Engineer: The target is a DUF3806 domain-containing protein from Sphingomonas: MTIGGLMDSLDIQAQADEFVAYHQDVADVALDYSAASIAHVDALLATLHQQRTDPADVGDLVVGVASYVGEVIRRTLGGVWIDNGDAAASGSIFNPGMRVGSASIRPVDQVCKCIRNGAEDSLSAWYAALAQGAGERAEPSA

The starting binder is a nanobody, numbered sequentially: DVQLVESGGGLVQPGGSLRLSCAASESIASILMLAWYRQGPGEQRELVAVIVGDRRTAYADSVKGRFTISRDNAKNMVYLLMSNLRPEDTAVYYCNRLNRGPWGQGTQVTVSS

Analyst: Every structure and binding outcome here is computed, not measured.

Engineer: Are Leu32 to Lys, Arg97 to Lys and Gly101 to Ile likely to hurt the binder? Leu32 rests against target Phe19 and Tyr22, Arg97 salt-bridges target Asp60, and Gly101 grazes target Ala56.

Analyst: Yes, badly, by prediction. No reliable pose emerges, but burying a charge beside aromatic rings may be costly.

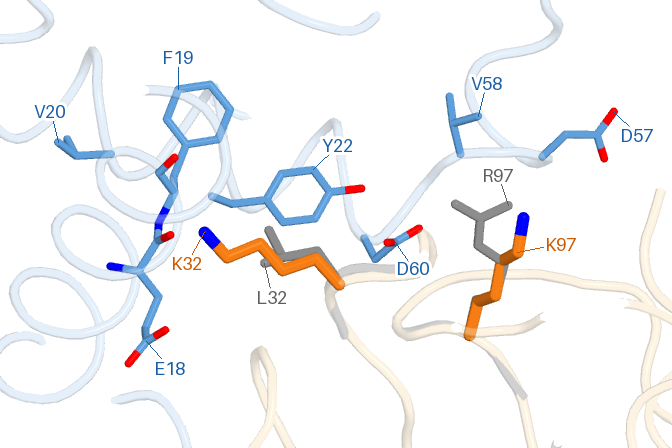
Leu32 to Lys and Arg97 to Lys, overlaid on the starting pose near target Phe19, Tyr22 and Asp60, with old side chains gray, new ones orange and target residues blue. The close-ups each come from a single predicted structure, whose polar contacts are dashed; the discussion ignores those that don't recur across predictions.

Engineer: Is binding reinforced by Arg56 to Ile with Tyr59 to Trp? In CDR2, Arg56 lies against target Ala14 and Glu18, while Tyr59 brushes target Leu6.

Analyst: No, it is likely much undermined. The placement is uncertain, leaving the cause open.

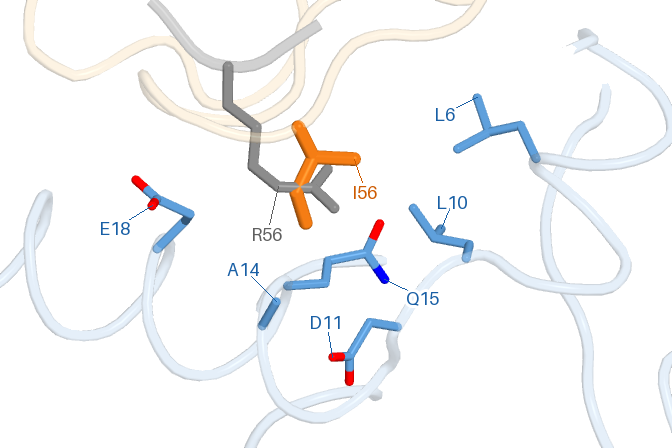
Arg56 to Ile beside target Ala14 and Glu18.

Engineer: Evaluate Leu32 to Ser, Val52 to Ile and Arg56 to Asn. Leu32 meets the target's aromatic pair, and the other two touch its Glu18.

Analyst: This candidate probably falls far below the current lead, with no dependable pose. Serine may cover too little of the rings.

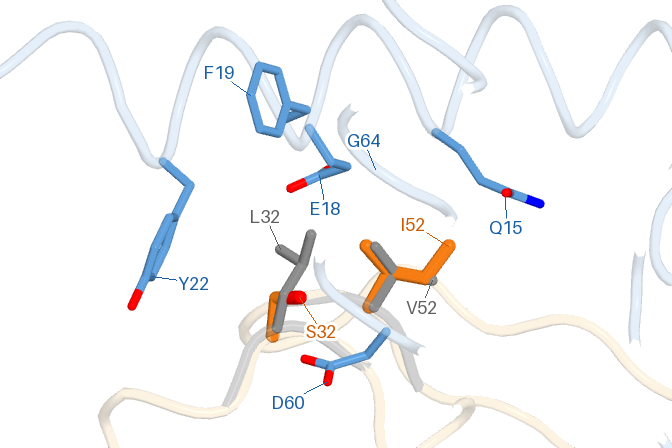
Leu32 to Ser and Val52 to Ile, overlaid on the starting pose near target Glu18, Phe19 and Tyr22.

Engineer: Are Tyr59 to Leu and Asn99 to Gln worth it? Tyr59 is peripheral, while Asn99 in CDR3 contacts target Gly59, Ile93 and Phe94, hydrogen-bonding to the last one's backbone.

Analyst: Probably not; predicted binding falls steeply. The geometry is unresolved, though a longer amide might overshoot that bond.

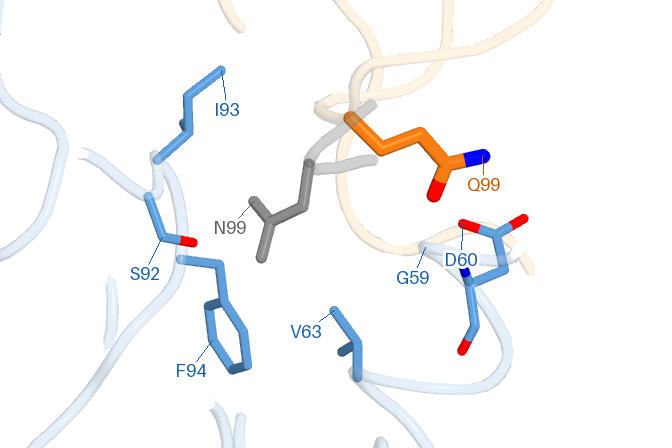
Asn99 to Gln near target Gly59, Ile93 and Phe94.

Engineer: Arg56 to Lys, Asn99 to Arg: keep or toss? The old residues touch target Glu18 and the Ile93 loop, respectively.

Analyst: Toss; modelled binding worsens. There is no trustworthy pose, but arginine may be too long for the loop.

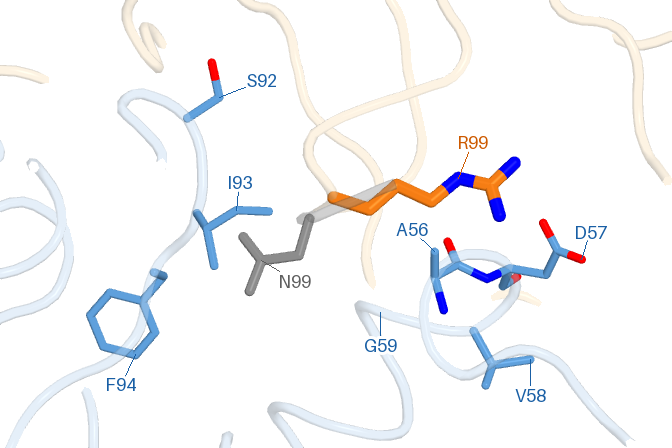
Asn99 to Arg, overlaid on the starting pose near target Ile93 and Phe94.

Engineer: Would Met33 to Asn and Leu98 to Asn hurt? Both old residues sit against target Asp60 and Val63.

Analyst: Yes, likely a great deal. The complex is poorly defined; small polar groups presumably cover the valine less well.

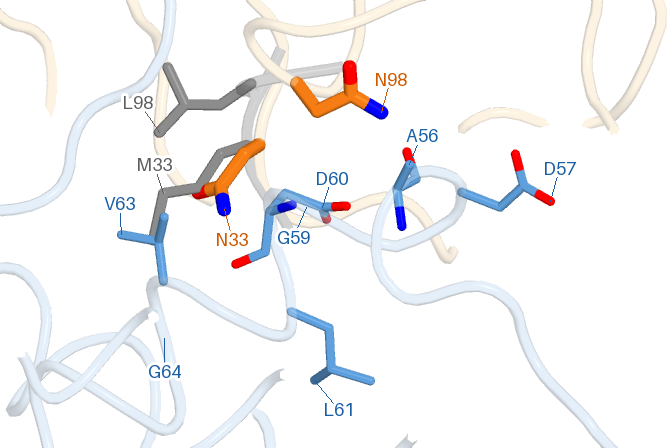
Met33 to Asn and Leu98 to Asn, overlaid on the starting pose near target Asp60 and Val63.

Engineer: Do Leu32 to Val and Tyr59 to Thr strengthen the interaction? They replace residues touching target Phe19 and Tyr22, and faintly Leu6.

Analyst: No, they likely weaken it. The pose is doubtful, but valine may be too short despite being hydrophobic.

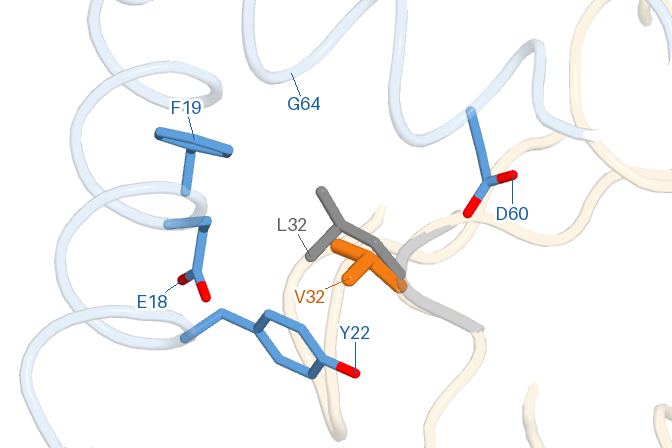
Leu32 to Val, overlaid on the starting pose near target Phe19 and Tyr22.

Engineer: Assess Leu32 to Ala with Arg56 to Lys, at the contacts with target Phe19 and Tyr22, and Ala14 and Glu18.

Analyst: It probably underperforms the current lead by far and finds no convincing orientation. Alanine could leave a gap beside the rings.

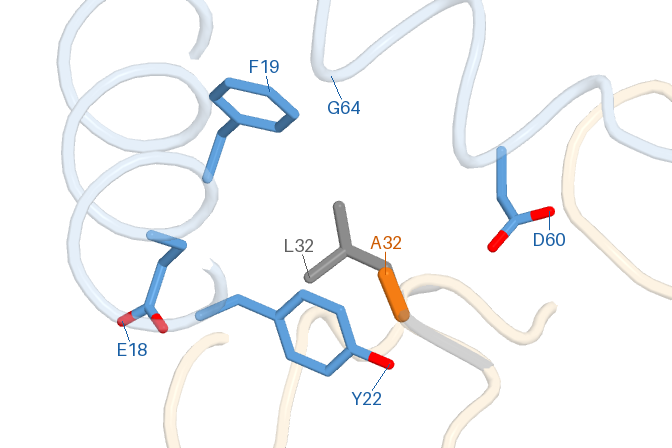
Leu32 to Ala, overlaid on the starting pose near target Phe19 and Tyr22.

Engineer: What about Leu32 to Phe and Leu98 to Tyr? Leu32 meets those same rings, and Leu98 lies on target Asp60 and Val63.

Analyst: A large gain is predicted, making this the current lead. Phe32 spans target Glu18, Phe19, Tyr22, Asp60 and Gly64, while Tyr98 hydrogen-bonds to the target's Phe94 backbone. Binder Asp54 and Arg71 gain hydrogen bonds, though framework contacts with target Ser92 disappear. The larger rings probably fill the interface better, but their contributions can't be separated.

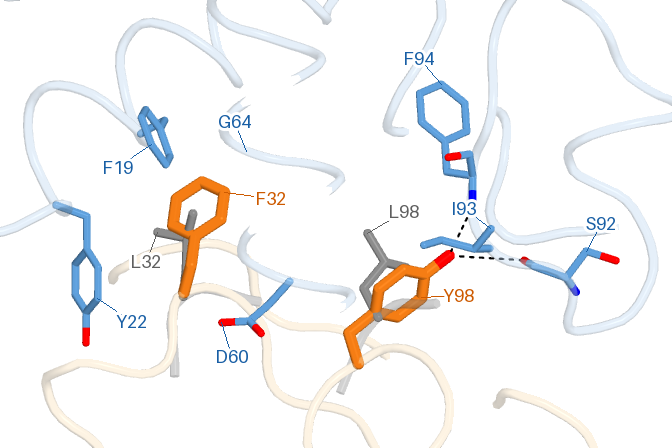
Leu32 to Phe and Leu98 to Tyr among target Phe19, Tyr22, Asp60 and Phe94.

Engineer: Keep or toss Asp54 to Lys with Arg56 to Leu? Asp54 touches target Tyr22 and bonds through its backbone to Glu18; Arg56 lies on target Ala14 and Glu18.

Analyst: Keep both; predicted binding improves. Lys54 preserves those contacts, and Leu56 adds target Leu10 and Gln15. Leucine may suit this partly hydrophobic patch, and replacing aspartate may ease repulsion from Glu18. Isoleucine at 56 lost in another combination, so hydrophobicity is no guarantee.

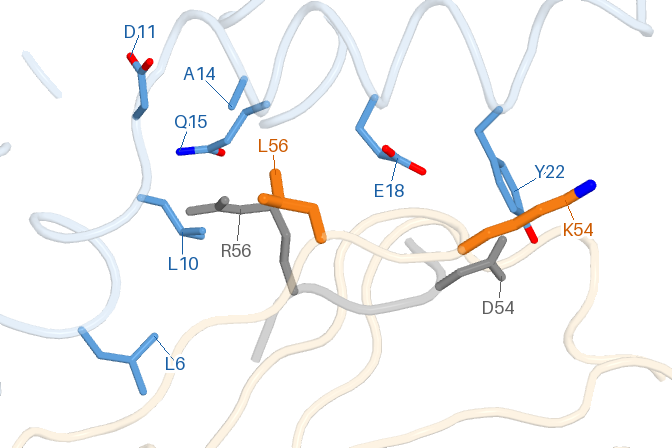
Arg56 to Leu and Asp54 to Lys near target Leu10, Glu18 and Tyr22.

Engineer: Are Phe32 to Asn and Asn99 to Phe likely to hurt? Phe32 now also reaches target His23, and Asn99 touches only target Ile93.

Analyst: Yes, the computed loss is large. Asn32 retains only target Asp60, and Phe99 shifts to target Gly59 and Ser92. Losing the aromatic packing at 32 is a plausible cause.

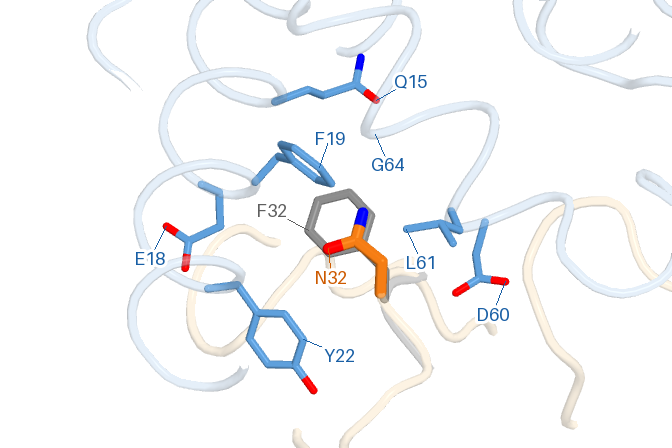
Phe32 to Asn near target Phe19, Tyr22 and Asp60.

Engineer: Is binding reinforced by Ala58 to Asn and Arg97 to Leu? Ala58 nestles against target Leu6 and Leu10; Arg97 pairs with target Asp60.

Analyst: No, likely heavily undermined. Asn58 hydrogen-bonds to target Ser9 and the Leu6 backbone, but Leu97 makes no stable contact and Tyr98 loses its hydrogen bond. The new bonds apparently cannot offset the missing salt bridge.

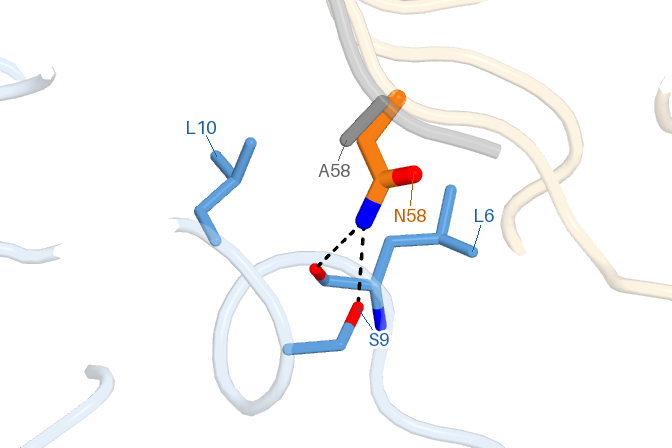
Ala58 to Asn beside target Leu6, Ser9 and Leu10.

Engineer: Evaluate Ala29 to Trp, Arg55 to Tyr and Arg97 to Trp. Ala29's backbone bonds to target Tyr22, Arg55 skims target Glu18, and Arg97 holds the salt bridge.

Analyst: This probably trails the current lead by far. Trp29 loses its bond, Tyr55 stays marginal, and Trp97 has no lasting contact. Bulk seems no substitute for the charge pair, and since lysine also lost, arginine's shape may matter too.

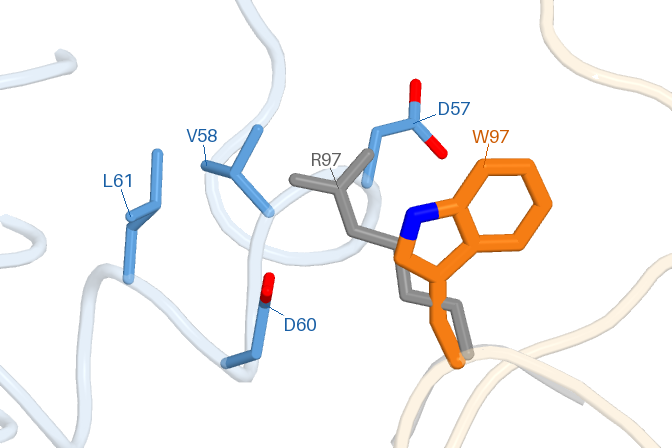
Arg97 to Trp near target Asp57, Val58 and Asp60.

Engineer: Worth trying Tyr98 to Asp and Asn99 to Pro? Tyr98 contacts target Met7, Asp60 and Phe94, and Asn99 touches target Ile93.

Analyst: Probably not; a sharp drop is predicted, without a credible pose. Aspartate might repel target Asp60, and proline could distort CDR3.

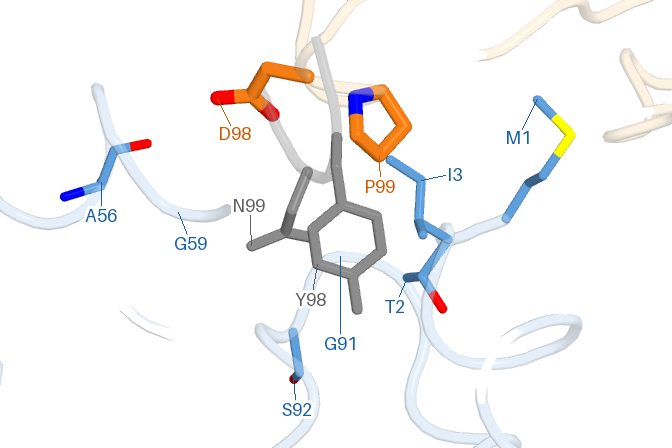
Tyr98 to Asp and Asn99 to Pro near target Gly59, Gly91 and Ser92.

Engineer: Ile31 to Val, Arg55 to Ser, Arg100 to Tyr: keep or toss? All make glancing contacts: Ile31 with target Tyr22 and Asp60, Arg55 with Glu18, and Arg100 with Ala56 and Asp57.

Analyst: Keep; modelled binding improves, and all three join the current lead. Val31 remains marginal, Ser55 forms a backbone hydrogen bond to target Glu18, and Tyr100 settles against target Asp57. Closer fit may outweigh loosely placed charges, though no change is isolated.

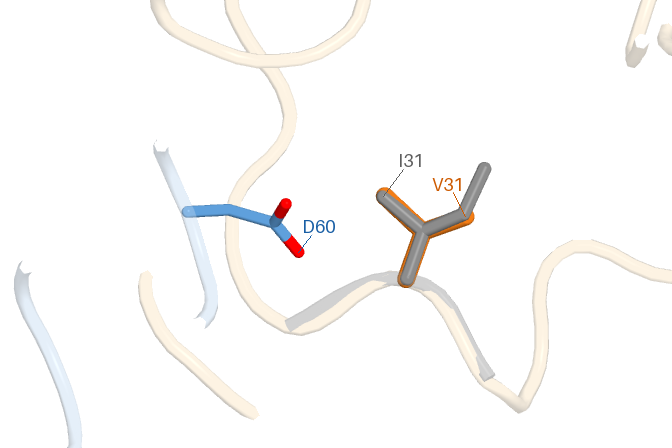
Ile31 to Val beside target Asp60.

Engineer: Would Leu56 to Lys and Tyr100 to His hurt? Leu56 covers target Leu10, Ala14, Gln15 and Glu18; Tyr100 lies on target Asp57.

Analyst: Yes, likely severely. His100 adds a hydrogen bond to the target's Asp57 backbone, but Lys56 gives up Leu10 and Gln15, and binder Val50 leaves target Leu6. Reduced hydrophobic packing may explain it.

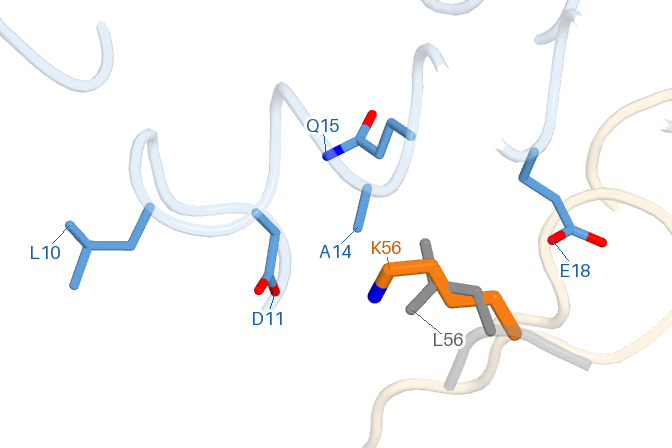
Leu56 to Lys near target Leu10, Ala14, Gln15 and Glu18.

Engineer: Is the interaction strengthened by Ala29 to Ser and Phe32 to Asn? Ala29 bonds to target Tyr22, and Phe32 fills the space around target Phe19.

Analyst: No, it is likely far weaker. Both keep their backbone hydrogen bonds, but Asn32 loses all of phenylalanine's packing, which points to the missing ring.

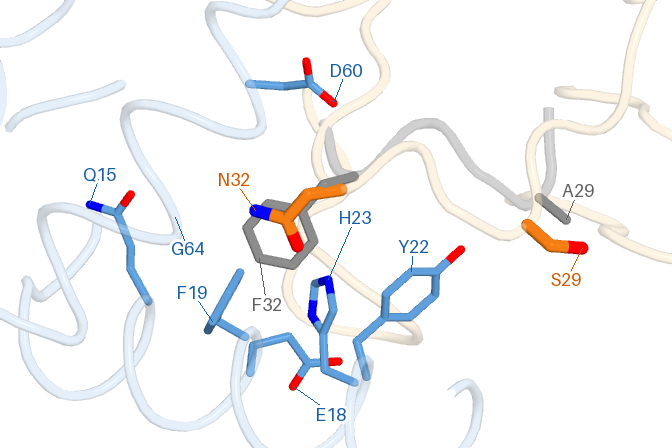
Phe32 to Asn and Ala29 to Ser near target Phe19, Tyr22 and His23.

Engineer: Which design is best overall?

Analyst: The one carrying Val31, Phe32, Lys54, Ser55, Leu56, Tyr98 and Tyr100. It is predicted to bind far better than the start, with a confidently modelled interface: DVQLVESGGGLVQPGGSLRLSCAASESIASVFMLAWYRQGPGEQRELVAVIVGKSLTAYADSVKGRFTISRDNAKNMVYLLMSNLRPEDTAVYYCNRYNYGPWGQGTQVTVSS

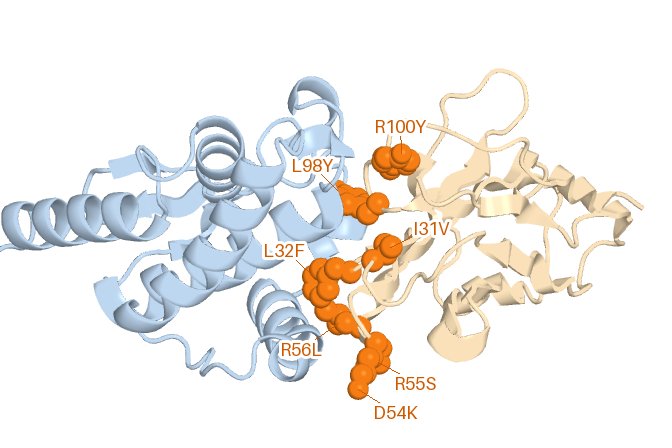
The final complex, with the target pale blue, the binder pale orange and changed side chains as orange spheres.

Engineer: What does this target want from a binder?

Analyst: The predictions favor an aromatic ring at binder position 32, against target Phe19 and Tyr22, and arginine at 97, paired with target Asp60. They favor tyrosine at 98, reaching the target's Phe94 backbone, and leucine at 56, beside target Leu10 and Ala14. Binder Met33 on target Val63, Asn99 on Ile93, Tyr100 on Asp57, and backbone bonds from 54 and 55 to Glu18 complete the core.

They disfavor small or polar residues at 32, asparagine or aspartate at 98, lysine at 56, and replacing Arg97 or Asn99. Extra hydrogen bonds do not appear to repay lost packing or a lost salt bridge. Every candidate combines changes, so each single-position preference remains an inference.